The target was an acylphosphatase from the Parcubacteria group.

Target sequence: MRASILISGKVQGVFFRVSGLSLAQRFGLKCITKNKSDGTVQFIVGGEGINIEKFISWCNGGPPLAKVINVEVTWLNSLPKTDRSQAEK

Starting nanobody, numbered sequentially rather than by an antibody scheme: QVQLVESGGGLVQAGGTLKLSCAASGSISEDSFLAWYRQAPGKQRELVASIEGDGDTDYADSVKGRFTISKDNAENTLYLRMNSLKPEDTAVYYCKAFDFREFDINEYWGQGTQVTVSS

In silico complex, binder last:
């Protein structure tokens, strides 16, 4: 399974990304992370769904210096390839 | 395989400057997250600074404005420039890399370099 996680708040400059990578490794998750220009932090995680859910739960609080306002999750592993009939969903 | 080797530690008086280097033996991706940690005697290892492949950086509050993390992808080397050193900066400094070339997070640590700041 794969998920895209977008985190808003006081979340850049507080070790969110490196802390998330450490946690993802402990959960056996594949992980890419990025600071976005709009001030959000993105994680893209892949692995077992139960471990992805644990990772998402951590994102709601983040590392000690973070102040998380919102966590937006998009699950990617069941998204169909775009064609005309599926692009209208 | 990646091996990380730190250098540049030593004894310095308070107010002094040191530049730590961490050379990677082997190839790491440009997307890799690189970080400096430190551990003082009897304390837990703590994050000091981190840098991502696009150059975004994070710093511990205790070092902001004094320390600068940087990297040189061509030399496969991570740096930490430490200015205005204080006795509380005394610690073993470790570099760490997260590498993503095989879709798994591979974590690598250096052996550490001692920094001692005398008052």
């Amino acid at each position: 399974m794969r998920a895209s996680i977008l985190i808003s708040g006081k979340v850049q400059g507080v070790f969110f990304r490196v802390s998330g990578l450490s946690l993802a490794q402990r959960f056996g998750l594949k992980c890419i992370t990025k600071n976005k220009s709009d001030g959000t932090v993105q994680f893209i995680v892949g692995g077992e769904g139960i471990n992805i859910e644990k990772f998402i739960s951590w994102c709601n609080g983040g590392p000690p210096l973070a102040k998380v306002i919102n966590v937006e999750v998009t699950w990617l592993n069941s998204l169909p390839k775009t064609d005309r009939s599926q692009a209208e969903k | 395989q990646v091996q990380l080797v730190e250098s540049g530690g030593g004894l310095v008086q308070a107010g002094g400057t040191l530049k730590l280097s961490c050379a990677a033996s082997g190839s790491i991706s440009e997307d890799s997250f690189l970080a400096w940690y430190r551990q003082a005697p009897g304390k837990q290892r703590e994050l000091v600074a981190s840098i991502e492949g696009d150059g975004d950086t994070d710093y511990a509050d205790s070092v902001k404005g004094r320390f600068t993390i940087s990297k040189d992808n061509a030399e496969n080397t991570l740096y930490l420039r430490m200015n205005s050193l204080k006795p509380e900066d005394t610690a073993v400094y470790y570099c760490k890399a997260f590498d993503f070339r095989e879709f798994d997070i591979n974590e690598y640590w250096g052996q550490g370099t001692q920094v001692t700041v005398s008052s």

All structures here were computed, and every gain, loss or unchanged result was a prediction rather than a measurement.

The first trial made the replacement p.Glu52Leu in the binder's CDR2, where glutamate had rested against the target's Arg17 and formed a salt bridge with it. This was expected to hurt badly, so the starting design remained the template, the best design so far. No reliable binding pose emerged. Leucine cannot pair with a positive charge, which suggested that the salt bridge helped anchor the complex.

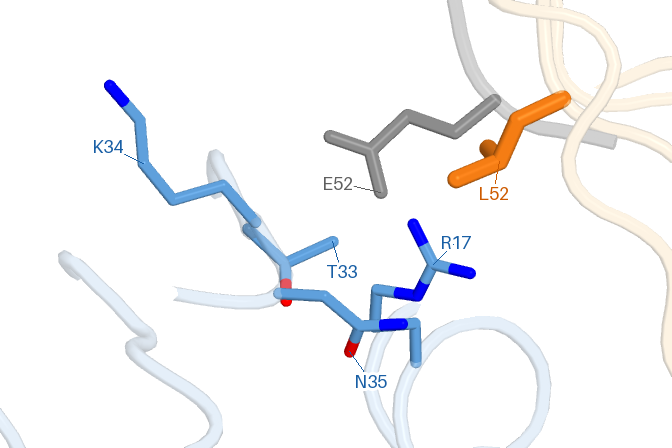
Replacement p.Glu52Leu near target Arg17, with the old side chain gray, the new one orange and target residues blue. In every panel, a dashed line is a polar contact in that particular model; only those that persist from model to model count as bonds in the text.

Trial 2 introduced p.Ile105Phe in CDR3, where isoleucine had lain against target Leu21, Ala24 and Cys31. The prediction was a large setback, and the template stood. The variant could not be placed with confidence; perhaps a rigid aromatic ring was too bulky for a patch that suited a branched aliphatic chain.

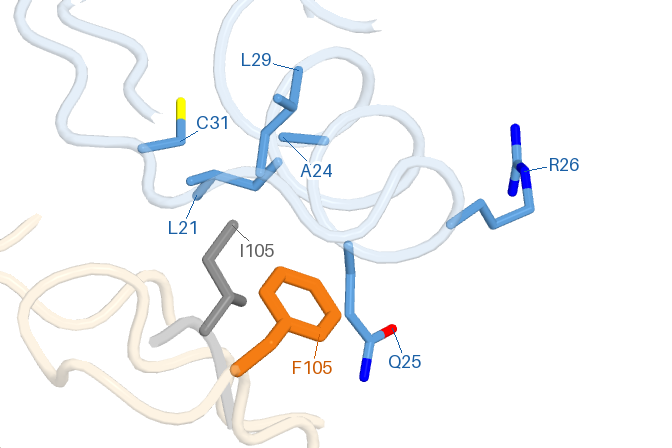
Replacement p.Ile105Phe, overlaid on the earlier pose, near target Leu21, Ala24 and Cys31.

In trial 3, p.Tyr59Val changed a CDR2 residue that only grazed target Phe15. It was expected to make little difference and was not kept. Valine grazed Phe15 too, so the tyrosine ring seemed to contribute little.

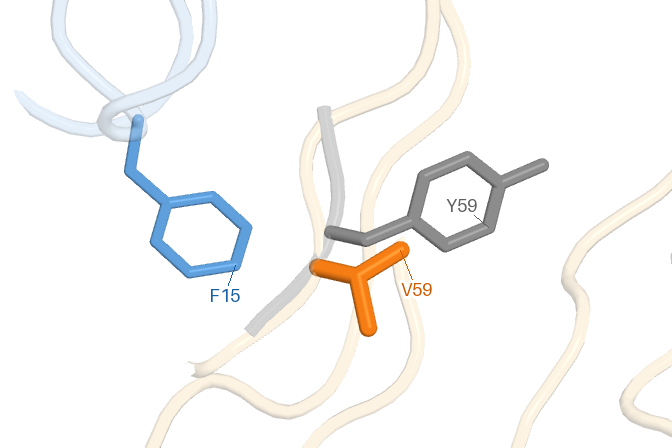
Replacement p.Tyr59Val beside target Phe15.

Trial 4 combined p.Glu52Tyr, at the salt bridge to target Arg17, with p.Phe103Tyr, at a CDR3 residue resting on target Lys30. The pair was expected to hurt severely and was dropped. Again there was no dependable pose. Losing the acid at 52 was a plausible cause, as in trial 1, although the added hydroxyl at 103 could not be cleared of blame.

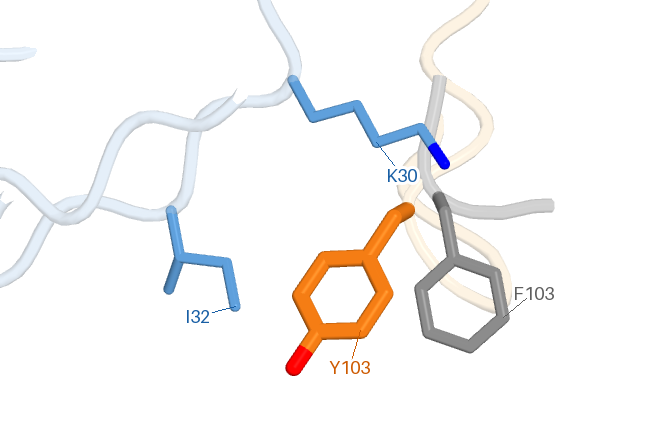
Replacement p.Phe103Tyr, overlaid on the earlier pose, near target Lys30 and Ile32.

Trial 5 paired p.Glu52Asp with p.Asp56Asn, altering two CDR2 acids that both formed salt bridges with target Arg17. The expected effect was roughly neutral, leaving the template in place. Asp52 preserved the packing and the bridge, whereas Asn56 merely brushed the arginine. A shorter acid could evidently reach from 52, though a gain at one position might have masked a loss at the other.

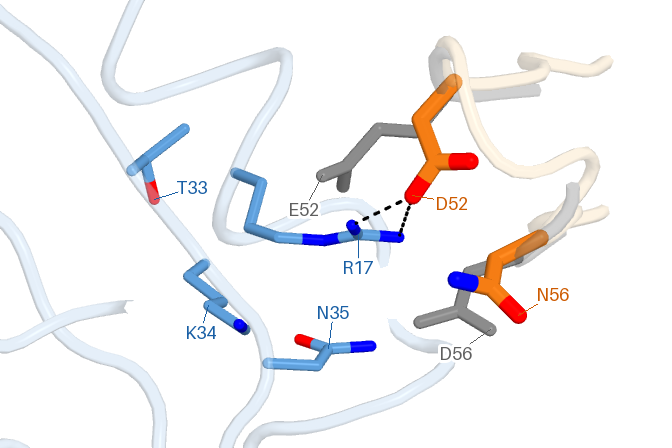
Replacements p.Glu52Asp and p.Asp56Asn near target Arg17.

In trial 6, p.Glu52Asp came with p.Asp104Val in CDR3. The glutamate had paired with target Arg17, while the aspartate had hardly reached target Lys30. Together they were expected to help greatly, and both entered the template. Asp52 held the salt bridge, Val104 packed against Lys30, and the binder's Asp54 gained a bridge to target Lys34. Valine may have suited the hydrocarbon stretch of the lysine side chain, and the shorter acid may have reseated CDR2, but neither replacement was tested alone.

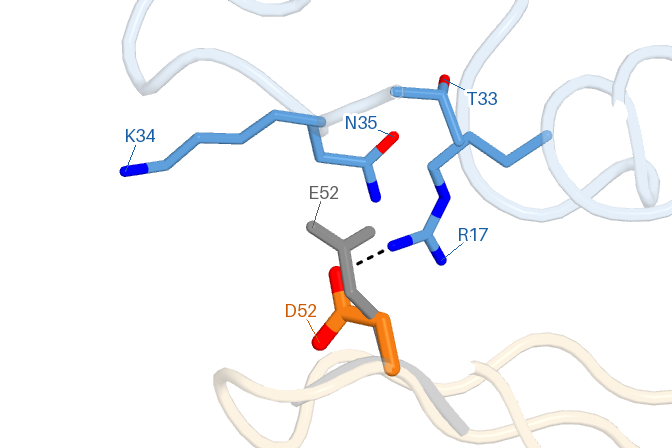
Replacement p.Glu52Asp near target Arg17 and Lys34.

Trial 7 applied p.Asp56Asn by itself, at a residue now only skimming target Arg17 and Asn35. It was expected to hurt considerably and was rejected. Asparagine made the same faint contacts. Elsewhere, binder Ile105 gained contact with target Leu21, but binder Phe33 lost target Val18 and the bridge from Asp54 disappeared. Since charges attract at a distance, Asp56 may have mattered without touching much.

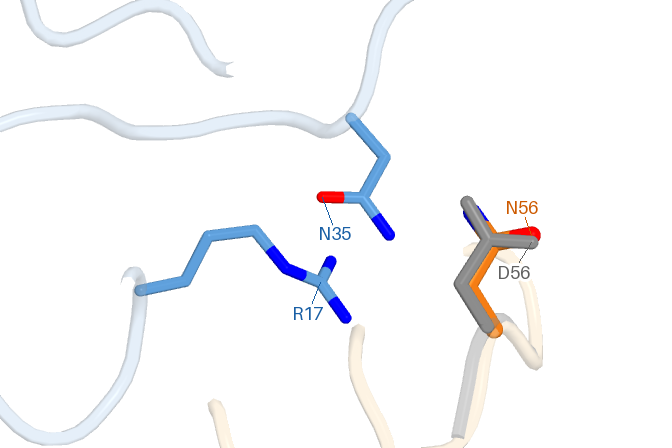
Replacement p.Asp56Asn near target Arg17 and Asn35.

Trial 8 joined p.Asp54Ile to p.Phe103Ile. Asp54 had bridged to target Lys34; Phe103 had packed on target Lys30 and Ile32 and shared a backbone hydrogen bond with Cys31. A steep decline was predicted, so neither was retained. Ile54 found no stable partner, Ile103 barely reached Lys30, and neighboring Val104 lost its packing there. The missing charge and a loosened hold on the target's strand could each have contributed.

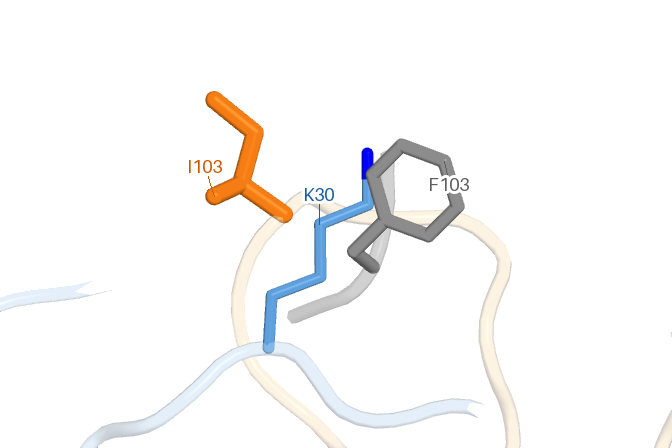
Replacement p.Phe103Ile near target Lys30, with the old binder overlaid on the new pose.

Trial 9 tested p.Phe33Met in CDR1 and p.Thr57Gln in CDR2. Phenylalanine had contacted target Arg17, Val18, Leu21 and Thr33, while threonine had just brushed Arg17. These were expected neither to help nor to hurt, and the template stayed. Met33 retained all but Thr33, and Gln57 made no lasting contact. The bridge from Asp54 went, as did the binder's Ala60 contact with target Phe15. Flexible, nonpolar methionine apparently stood in adequately for the ring.

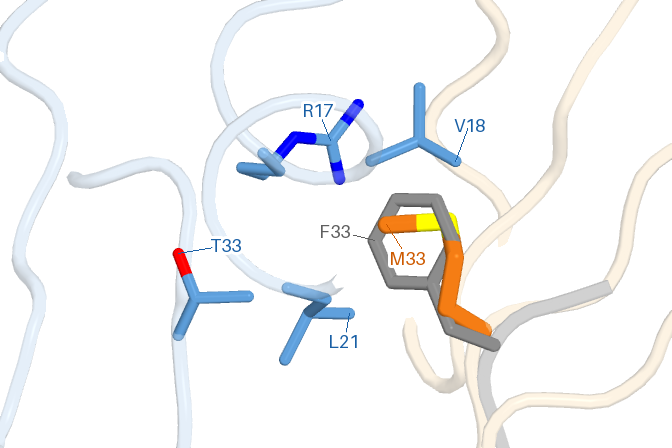
Replacement p.Phe33Met among target Arg17, Val18, Leu21 and Thr33.

Trial 10 lengthened two CDR2 acids through p.Asp52Glu and p.Asp58Glu. Both had formed salt bridges with target Arg17, and Asp58 had also packed on target Gly13 and Phe15, hydrogen bonding to the latter's backbone. The combination was expected to hurt a great deal and was discarded. Yet both bridges survived, Glu58 added a backbone bond to Gly13, and binder Asp56 bridged to Arg17. Meanwhile, binder Phe33, Asp54 and Ala60 lost target Val18, Lys34 and Phe15, respectively. The longer chains may have shifted the binder, although the contacts offered no clear explanation.

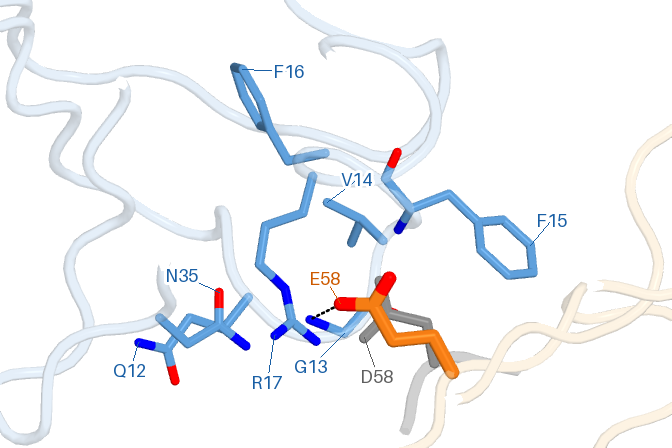
Replacement p.Asp58Glu near target Gly13, Phe15 and Arg17.

In trial 11, p.Phe33Asp accompanied p.Asp56Asn. The ring had covered target Arg17, Val18, Leu21 and Thr33, and Asp56 had lightly touched Arg17 and Asn35. The outlook worsened sharply, and the template was unchanged. No trustworthy pose was found. Burying a charge against valine and leucine would probably be costly, but p.Asp56Asn had already been damaging alone.

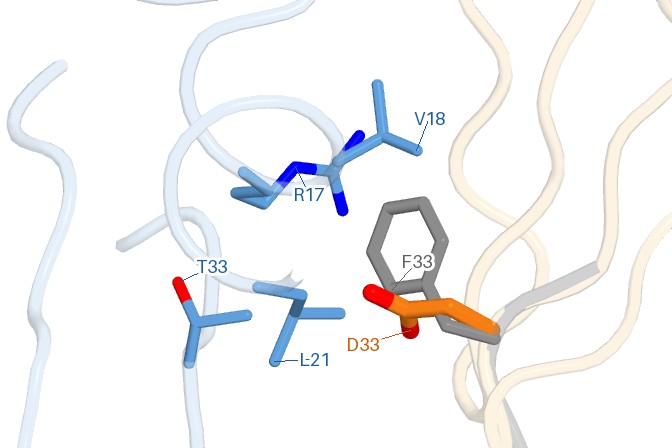
Replacement p.Phe33Asp, overlaid on the earlier pose, near target Arg17, Val18 and Leu21.

Trial 12 made p.Phe103Gln and p.Ile105Val in CDR3. Phe103 had lain along target Lys30, Cys31 and Ile32, and Ile105 against Ala24, Gln25 and Cys31. They were expected to hurt and were set aside. Gln103 kept Lys30 and the backbone bond to Cys31 but lost Ile32, while Val105 lost Ala24. Reduced nonpolar coverage at either position was a likely reason.

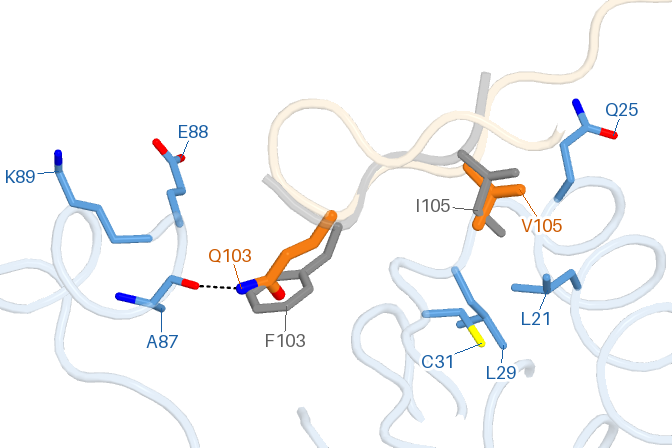
Replacements p.Phe103Gln and p.Ile105Val near target Leu21, Gln25 and Cys31.

Trial 13 brought p.Glu107Asn to CDR3, where glutamate made only glancing contact with target Ser22 and Gln25. The expectation was that it would hurt, so it was not adopted. Asparagine packed on Gln25 and hydrogen bonded to it, but binder Phe33 lost target Val18 and binder Lys96 lost its hydrogen bond to Ser22. The new bond apparently did not make up for changes elsewhere.

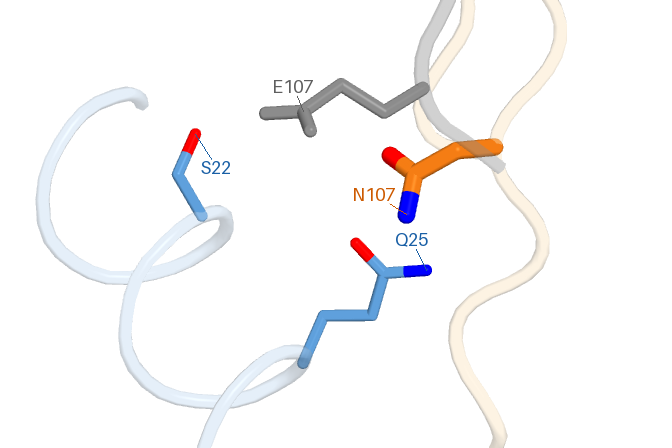
Replacement p.Glu107Asn near target Ser22 and Gln25.

In trial 14, p.Glu107Ser altered the same glutamate at the margin of target Ser22 and Gln25. This was expected to help, and Ser107 joined the template. Serine also hydrogen bonded to Gln25, and Lys96 again lost Ser22; the bridge from Asp54 vanished too. Binder Phe33 kept target Val18 this time, while losing Thr33. The smaller side chain may have reached Gln25 with less disturbance, though the contacts did not settle why serine and asparagine differed.

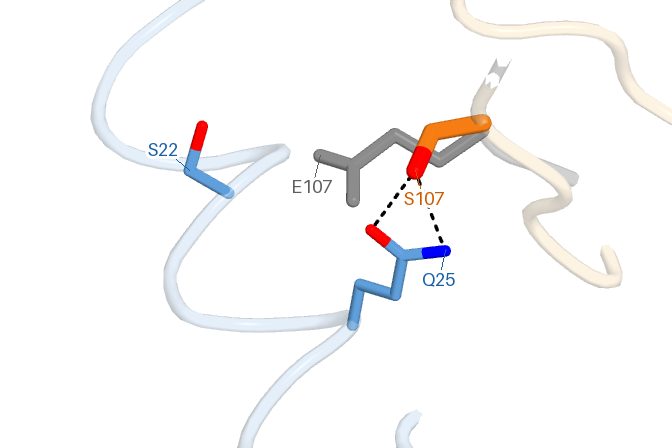
Replacement p.Glu107Ser near target Ser22 and Gln25.

Trial 15 tried p.Asp56Asn on this template, where aspartate still only grazed target Arg17 and Asn35. Once more it was expected to hurt heavily, and Asp56 stayed. Asn56 brushed Arg17 alone, with no other contacts changing. With the bridge from Asp54 already absent, the repeated penalty pointed toward the negative charge at 56 itself.

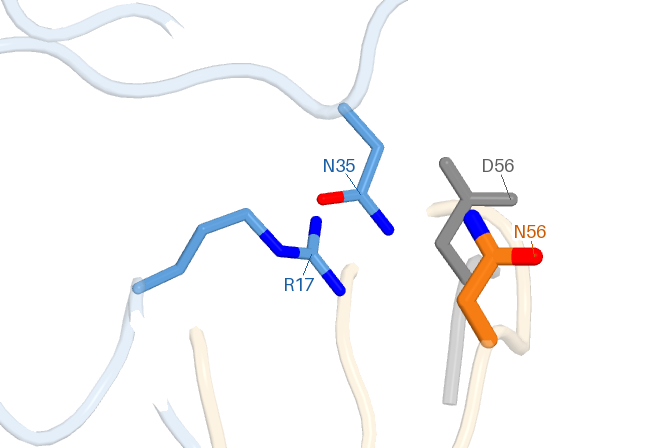
Replacement p.Asp56Asn beside target Arg17 and Asn35.

Trial 16 combined p.Phe33His and p.Phe103Met. Phe33 had packed on target Arg17, Val18 and Leu21, while Phe103 had touched Ile32 and bonded to the backbone of Cys31. The two were expected to help and were carried forward. His33 gave up Val18 but packed on target Thr33 and hydrogen bonded to its backbone. Met103 kept the Cys31 bond and spread across Lys30, Ile32, Ile44 and Val45. Binder Phe100 gained Ile32, while Ser50 lost Val18 and Ala60 lost Phe15. A ring able to hydrogen bond and a chain able to follow the strands both seemed suitable, but their contributions were not separated.

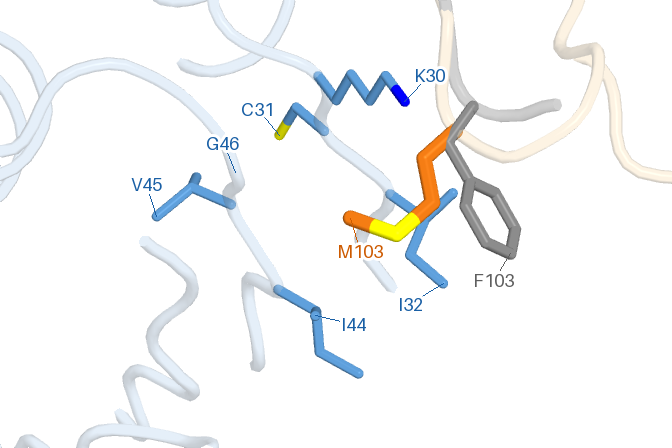
Replacement p.Phe103Met against target Lys30, Ile32, Ile44 and Val45.

This design was the best overall, with a confidently modelled interface and a large predicted advantage over the start. It carried p.Phe33His, p.Glu52Asp, p.Phe103Met, p.Asp104Val and p.Glu107Ser.

Final sequence: QVQLVESGGGLVQAGGTLKLSCAASGSISEDSHLAWYRQAPGKQRELVASIDGDGDTDYADSVKGRFTISKDNAENTLYLRMNSLKPEDTAVYYCKAFDFREMVINSYWGQGTQVTVSS

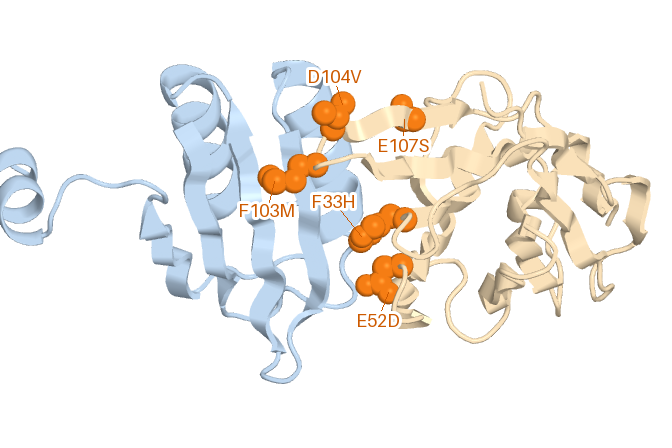
The final complex, with the target pale blue, the binder pale orange and side chains differing from the start as orange spheres.

The predictions favored acids around the target's Arg17: binder Asp52 and Asp58 for salt bridges, with Asp58 also bonding to the backbone of Gly13 and Phe15, and Asp56 nearby. They favored nonpolar cover for target Phe15, Val18 and Leu21, supplied by binder Leu47, Phe98 and Phe100, with a sizeable uncharged residue at 33. Along the target's strands, the preferred CDR3 had flexible methionine at 103, bonded through its backbone to Cys31, and valine at 104 against Lys30. Isoleucine at 105 and a small hydrogen-bonding serine at 107 met the helix around Gln25. Several of these preferences rested on paired replacements.

The predictions argued against removing the charge at binder position 52 or 56, lengthening the acids at 52 and 58 together, and placing phenylalanine at 105 or asparagine at 107. Less certainly, they disfavored aspartate at 33, isoleucine at 54, valine at 105, and tyrosine, isoleucine or glutamine at 103.